A tryptophan on one of the target's strands lies in the middle of this site, with charged strand residues on one side and a short, largely hydrophobic helix on the other. The target is a nuclear transport factor 2 family protein from Microbacterium proteolyticum, and the binder is a 63-residue helical miniprotein.

Target sequence: MGSRGALSGRLPVADGEPVASVAYSVLRRDWANGTTTPVPSSSPDDRARVIAAAWAAEEQLLTPGVRGDSAALRRLLAEDFVEIGQSGRRWTRDDIIAALVSDPGRGGGELSEREARRLAPALVLLHYLLRLDGRNSRRTSIWRSEPEPRCVFHQGTPVP

Starting binder: NFEESFEEAKKEIRKVLEAGQKSGNEEEAKEKGLKIVEEYYKNGLITEEQAKRLILAVEYYFQ

Co-folded model of the target and the binder:
Amino acid sequence: MGSRGALSGRLPVADGEPVASVAYSVLRRDWANGTTTPVPSSSPDDRARVIAAAWAAEEQLLTPGVRGDSAALRRLLAEDFVEIGQSGRRWTRDDIIAALVSDPGRGGGELSEREARRLAPALVLLHYLLRLDGRNSRRTSIWRSEPEPRCVFHQGTPVP
Amino acid sequence: NFEESFEEAKKEIRKVLEAGQKSGNEEEAKEKGLKIVEEYYKNGLITEEQAKRLILAVEYYFQ
């Protein structure tokens, strides 16, 4: 099922993902770049602030005004942002901006079942249930928090 | 002019997409939306750039 890894001993993730392959890729990328970005302090107040900023930014992406504003979208979406849509289609930032500016239509919705997890000092994972026009979808977003919140990934999964 | 036709096309497309959302026939709604874009473009009512943007809007609507 998963691939075997060469990364020193047991892997931190235990759920069948090919963890060694993923971990190797991350370490190799940092090594090849020759530098790493300094991580911010992880005090309890800093954690709460970072998570709150991610939620606020997520909610901004759902508002009709922001969804029709290409400059706002470029500030909130990372240049390498990717979305996996509910159909399984992969969308780039530029495709999404072009689509939304032409018809921002389905903004809004009600967020519930919110969960947030700080994956690293400057990286936040969000999960939530979105109810929009009588339909439910589960949403996952990954936000890079420094120097300002930028979404690097979003995926929607339909709930039947 | 092109901008007026572009706005008209958006209104027609929104109607079919909203109807498909309510009925649950999303693939049919997407197909109808794309046909509207094609008709406006074939008839010279919108530019190629406008047509591309409307196609993306139709295809992203249910994502």

Every structure and every effect on binding described here was computed, and none was measured.

In the starting design, which served as the first lead, the binder's third helix lay against target Trp91 and the helix spanning Asp95 to Ser102. Its tail reached the target loop at Gln86 and Ser87, while its first two helices met target Ser102, Asp103, Asp133 and Arg135.

## Candidate 1

Arg53Tyr/Glu59Ile/Tyr60Leu changed the binder's third helix. Arg53 had grazed target Ala98 and Ser102, and Glu59 had paired with Arg89 and rested on Trp91. Tyr60 had hydrogen-bonded to target Glu83 amid Trp91, Ile96, Ala99 and Leu100.

This candidate was predicted to bind far more loosely than the current lead. No reliable pose emerged. Losing the polar links to Arg89 and Glu83 may have mattered, but the edits could not be separated.

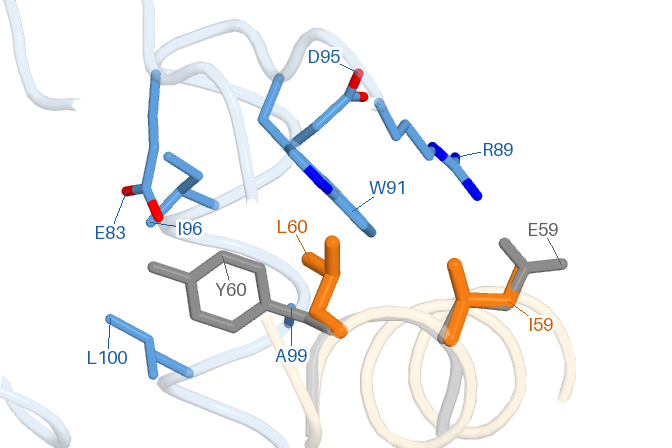
Tyr60Leu and Glu59Ile, overlaid on the earlier pose near target Glu83, Arg89 and Trp91, with old side chains gray, new ones orange and target residues blue. Only one of the repeated predictions is pictured each time, with dashes for its possible hydrogen bonds; some don't hold up in repeat predictions, and the text doesn't count them.

## Candidate 2

Glu59Leu/Phe62Tyr/Gln63Glu replaced the partner of target Arg89 and both tail residues. Phe62 had barely reached the target. Gln63 had packed against target Gly85 and Trp91, hydrogen-bonding to Ser87 and Trp91 and, through its own backbone, to Gln86 and Arg139.

The result was a large loss in predicted binding. The binder could not be placed confidently, perhaps in part because leucine offers Arg89 no polar partner.

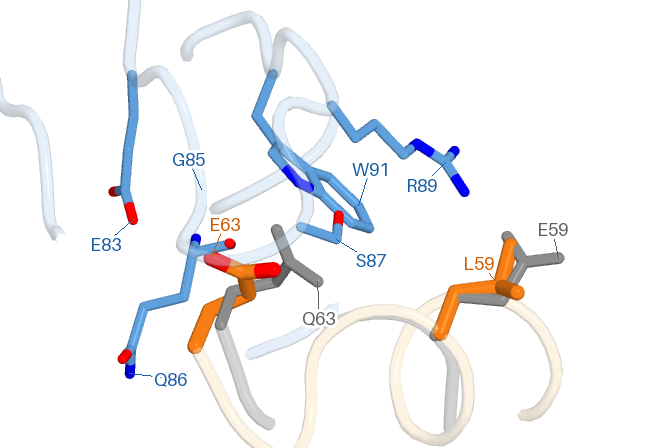
Gln63Glu and Glu59Leu, overlaid on the earlier pose near target Ser87, Arg89 and Trp91.

## Candidate 3

Glu26Pro/Leu56Trp/Gln63Asn shortened the terminal side chain and altered two helices. Glu26 had formed a salt bridge with target Arg135, and Leu56 had rested on Ala99.

As modelled, the edits impaired binding. Trp56 spread over target Asp95, Ala98 and Ala99, but Pro26 made no steady contact. Asn63 bonded to the target's Gln86 backbone while losing Ser87 and Trp91. The lost polar contacts plausibly outweighed the extra packing.

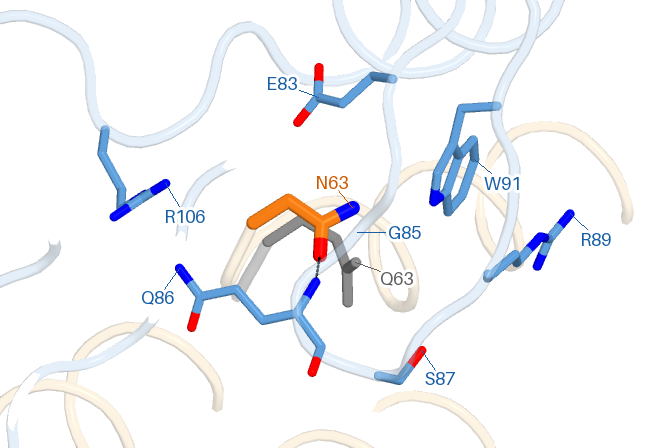
Gln63Asn beside target Gly85, Gln86, Ser87 and Trp91.

## Candidate 4

Gln63Asp put a short acid in place of the terminal amide that had bonded to target Ser87 and Trp91.

The binder was predicted to hold the target more tightly, and this became the current lead. Asp63 kept those bonds and reached the backbone of target Gln86 and Ser87, although binder Tyr61 lost its bond to Arg106. A compact carboxylate is well suited to accepting hydrogen bonds from a loop's backbone NH groups, which probably explains the gain.

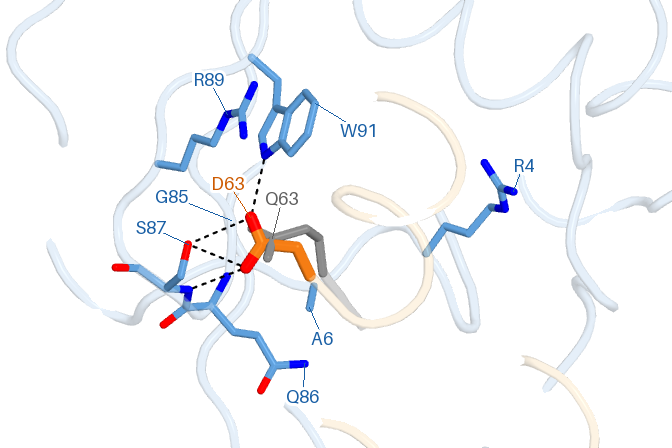
Gln63Asp beside target Gly85, Gln86, Ser87 and Trp91.

## Candidate 5

Lys10Leu/Arg53Ile/Asp63Ser replaced the new aspartate, along with Lys10, which had packed on target Ser102, and the lightly touching Arg53.

Predicted binding suffered a large loss, and no dependable pose was found. Serine probably could not reproduce the aspartate's hydrogen bonds, though either hydrophobic edit might also have contributed.

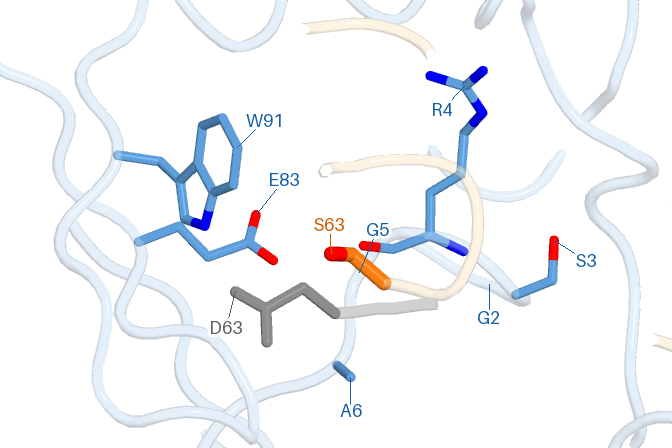
Asp63Ser, overlaid on the earlier pose near target Arg4, Glu83 and Trp91.

## Candidate 6

Glu49Lys reversed a charge on the binder's third helix, at a residue with no steady target contact.

Modelled binding appeared unaffected. Lys49 also stayed clear of the target, which likely made its charge unimportant. Binder Tyr61 regained its bond to target Arg106, but the edit was not kept.

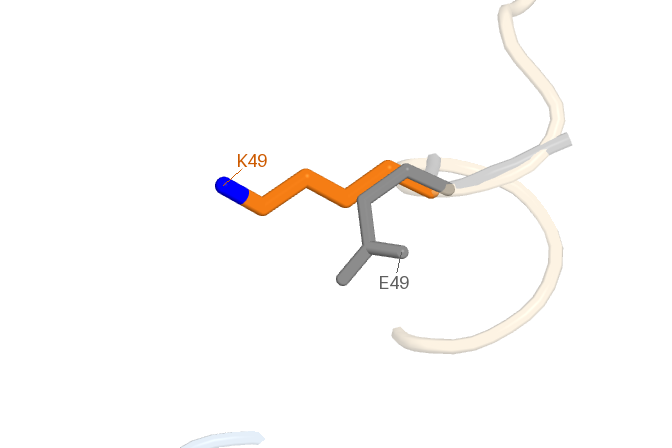
Glu49Lys, with no target residue close enough to draw.

## Candidate 7

Gln21Phe/Glu59Ile/Asp63His changed the binder's partners for target Asp133, Arg89 and the Gln86–Ser87 loop, respectively.

The candidate was expected to bind much more loosely. It had no confident pose to inspect, but disturbing polar contacts across the whole site at once was a plausible cause.

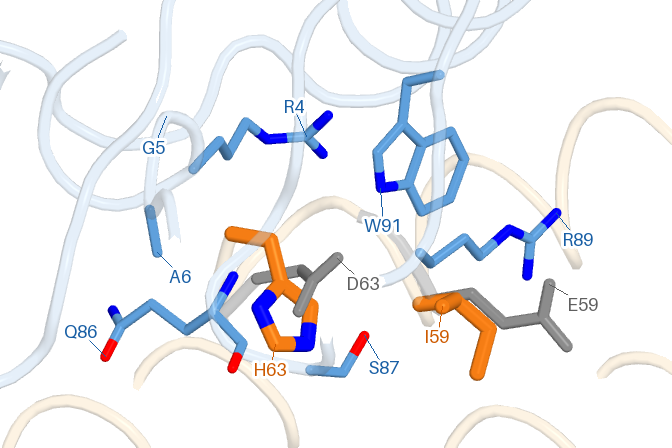
Asp63His and Glu59Ile, overlaid on the earlier pose near target Gln86, Ser87, Arg89 and Trp91.

## Candidate 8

Lys10Arg/Arg53Met/Ala57Met changed the binder residues around target Ser102. Lys10 had packed against it, Arg53 had brushed it, and Ala57 had touched both it and Ala99.

This was a gain for predicted binding, and all three edits entered the current lead. Arg10 extended to target Pro104, Met57 lay on Ser102 and Asp103, and Met53 remained peripheral. Binder Arg14 added a bond to the Pro104 backbone, Leu56 reached Asp95, and Tyr61 again bonded to Arg106. Long, flexible side chains seemed to cover the end of the target helix better, although no single edit could be credited.

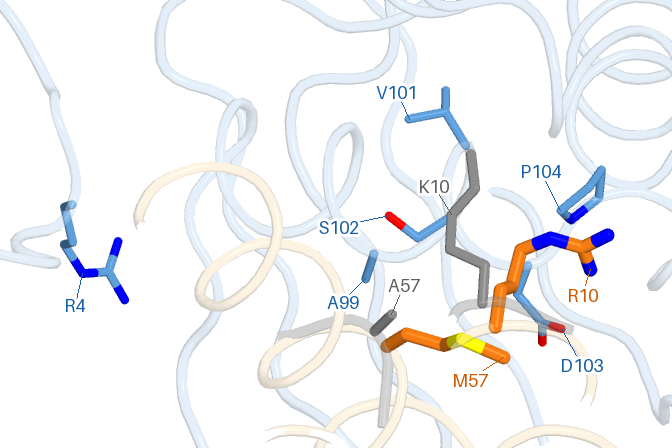
Ala57Met and Lys10Arg beside target Ala99, Ser102, Asp103 and Pro104.

## Candidate 9

Arg14Lys/Glu26Thr/Tyr61Asp touched all three binder helices. Arg14 had bonded to target Asp103 and the Pro104 backbone, Glu26 had paired with Arg135, and Tyr61 had packed on Asp103 and Arg106.

In the model, binding was impaired. Lys14 kept the Asp103 salt bridge but sat near the positive Arg106, while Asp61 paired with Arg106 but sat near the negative Asp103. Thr26 lost Arg135. Where a target has opposite charges side by side, attracting one can mean repelling the other, and that may have contributed here.

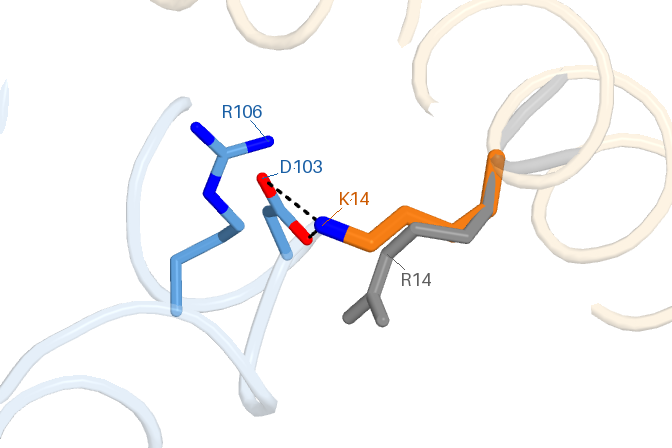
Arg14Lys near target Asp103 and Arg106, with the old binder overlaid on the new pose.

## Candidate 10

Tyr60His put a smaller ring where tyrosine had bonded to target Glu83 and packed on Trp91, Ile96, Ala99 and Leu100.

The candidate was predicted to bind much like the current lead, which stayed in place. His60 lost Leu100 but kept the Glu83 bond and most of the packing, apparently enough for this pocket.

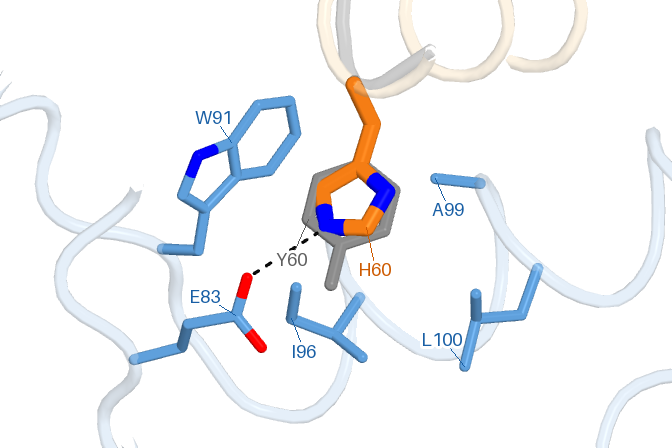
Tyr60His among target Glu83, Trp91, Ile96, Ala99 and Leu100.

## Candidate 11

Glu59Gln removed the charge from the binder's salt bridge with target Arg89.

The edit made little difference to predicted binding and was not carried forward. Gln59 hydrogen-bonded to Arg89 and packed on Trp91, suggesting that a neutral polar partner could serve as well as an acid.

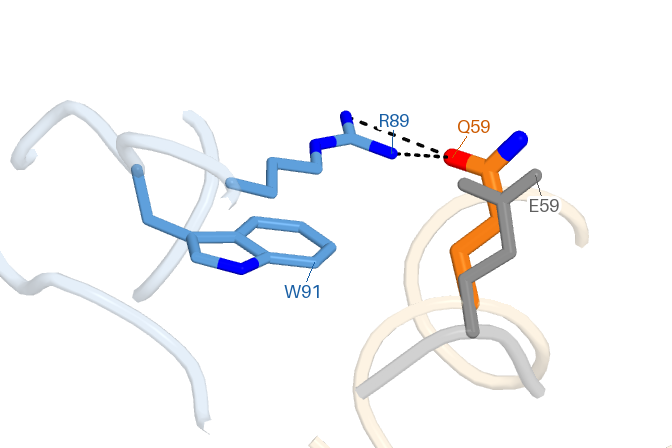
Glu59Gln beside target Arg89 and Trp91.

## Candidate 12

Met57Gln/Glu59Leu/Tyr61Phe altered the binder's third helix. Met57 had covered target Ser102 and Asp103, Glu59 had paired with Arg89, and Tyr61 had lain against Asp103 and Arg106.

Modelled binding was severely impaired, with no trustworthy pose. A hydrophobic residue facing Arg89 was again a suspect, though the other edits could have shared the blame.

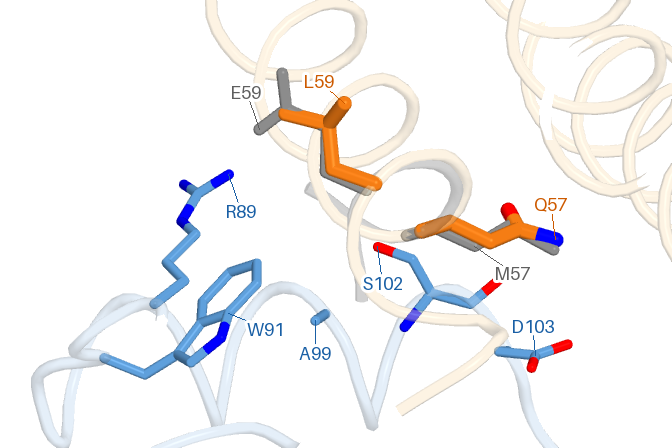
Met57Gln and Glu59Leu, overlaid on the earlier pose near target Arg89, Trp91, Ser102 and Asp103.

## Candidate 13

Phe62Tyr added a hydroxyl to a tail residue that had only skimmed target Gln86 and Arg135.

Predicted binding matched the current lead's, and the edit was left behind. Tyr62 merely brushed Gln86. Its harmlessness here suggested that the other edits had caused the loss in candidate 2.

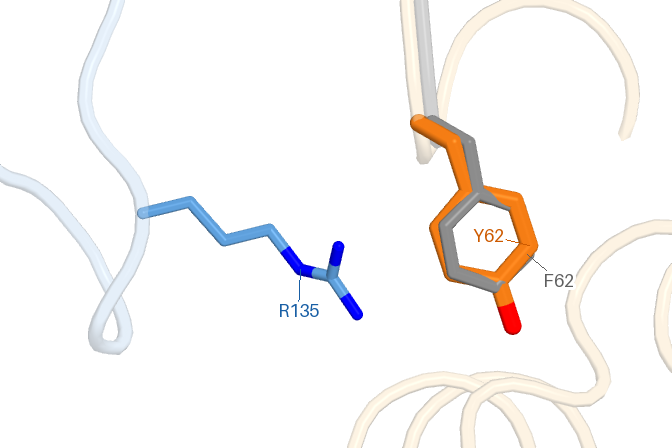
Phe62Tyr near target Arg135.

## Candidate 14

Glu38Lys reversed a charge on the binder's second helix, where the glutamate had made no lasting target contact.

For predicted binding this was a non-event, and the current lead stood. Lys38 was presumably too far from the target to matter.

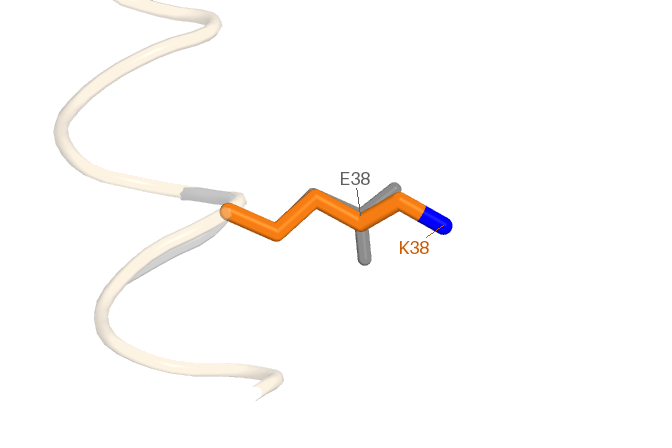
Glu38Lys, with no target residue within drawing distance.

## Candidate 15

Phe6Leu/Arg14Asn/Leu56Phe changed the binder's first and third helices. Phe6 had grazed target Ser102, Arg14 had held Asp103 and Pro104, and Leu56 had rested on Asp95 and Ala99.

The modelled edits weakened binding. Phe56 added packing on target Trp91 and Ala98, but Asn14 made only a hydrogen bond to Asp103. Leu6 lost contact, and binder Arg10 came off Ser102 and Pro104. As in candidate 3, a larger residue at 56 apparently did not make up for losses elsewhere.

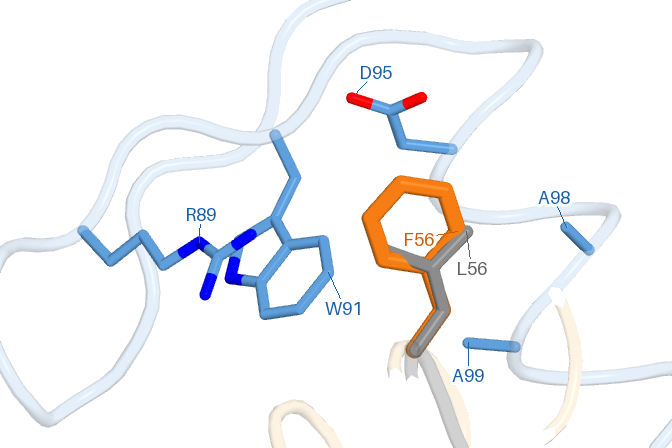
Leu56Phe beside target Trp91, Asp95, Ala98 and Ala99.

## Candidate 16

Met57Ala/Glu59Phe/Asp63Glu trimmed the side chain covering target Ser102 and Asp103, set a ring opposite Arg89, and lengthened the acid at the Gln86–Ser87 loop.

Binding was predicted to be far looser, and the binder found no convincing pose. Earlier leads had bound in the model with Ala57, so suspicion fell more on Phe59 and Glu63.

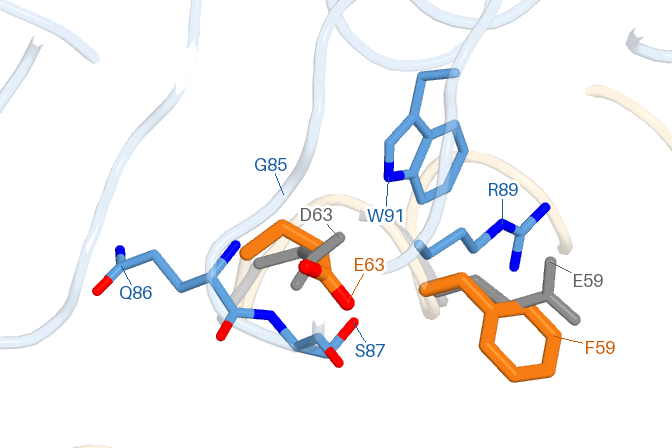
Asp63Glu and Glu59Phe, overlaid on the earlier pose near target Gln86, Ser87, Arg89 and Trp91.

## Candidate 17

Tyr60Lys replaced the ring that had bonded to target Glu83 and filled the pocket beside Trp91.

Predicted binding was essentially unchanged, so tyrosine stayed. Lys60 formed a salt bridge with Glu83 and laid its chain along Trp91, Ile96 and Ala99. Like tyrosine and histidine, it combined packing surface with a hydrogen-bond donor, which seemed to matter more than a ring.

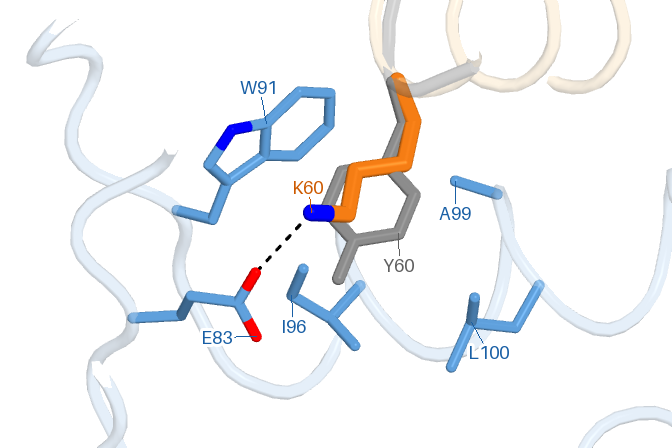
Tyr60Lys among target Glu83, Trp91, Ile96, Ala99 and Leu100.

## Candidate 18

Phe62Leu removed the tail ring that had lightly touched target Gln86 and Arg135.

The edit appeared to leave modelled binding unaffected and was not adopted. Leu62 packed on Arg135, while binder Tyr61 lost its packing on Asp103 and bonded differently to Arg106. These small shifts may have balanced out.

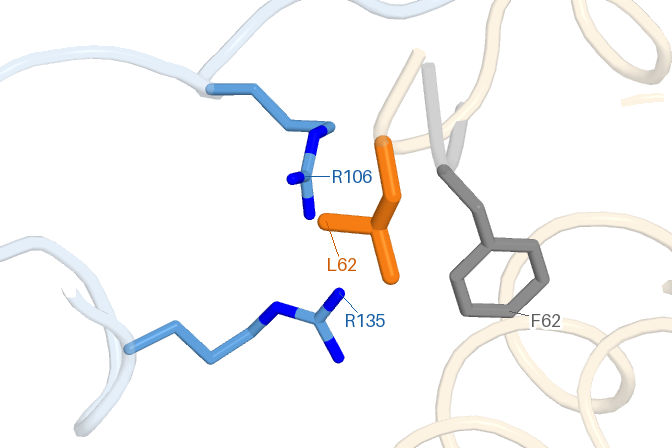
Phe62Leu near target Arg106 and Arg135.

## What the predictions favor

The best design was candidate 8, carrying Lys10Arg/Arg53Met/Ala57Met/Gln63Asp. It was predicted to bind far better than the start, with a confidently modelled interface.

Final binder: NFEESFEEARKEIRKVLEAGQKSGNEEEAKEKGLKIVEEYYKNGLITEEQAKMLILMVEYYFD

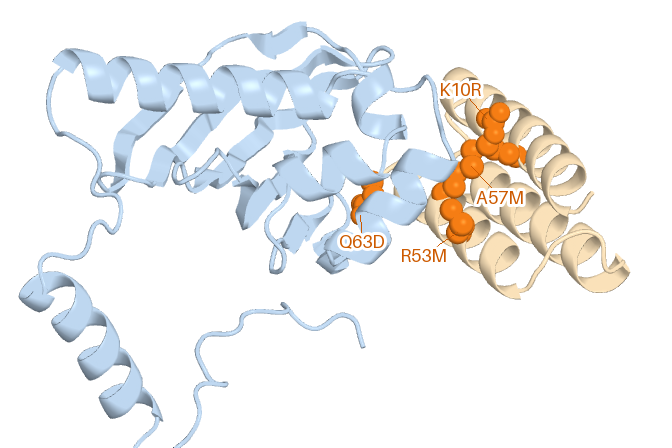
The final complex, with the target pale blue, the binder pale orange and side chains that differ from the start as orange spheres.

Around target Trp91, the predictions favored packing combined with polar contacts. The clearest preference was for aspartate at binder position 63, bonding to the Gln86–Ser87 loop and Trp91. Position 60 suited a side chain able to pack while donating a hydrogen bond to target Glu83, whether tyrosine, histidine or lysine. Position 59 suited glutamate or glutamine opposite target Arg89.

Around target Ser102 to Pro104, they favored binder Arg10, Met53 and Met57 as a set. They also supported keeping binder Arg14 and Tyr61 at target Asp103 and Arg106, Gln21 at Asp133, and Glu26 at Arg135, although none was tested alone. Binder positions 38, 49 and 62 tolerated the single edits tried.

The main thing to avoid was a hydrophobic residue at binder position 59: every candidate with one lost its predicted pose, though always alongside other edits. With the same caveat, the predictions disfavored replacing Asp63, placing like charges near target Asp103 or Arg106, and giving up salt bridges while adding bulk at binder position 56.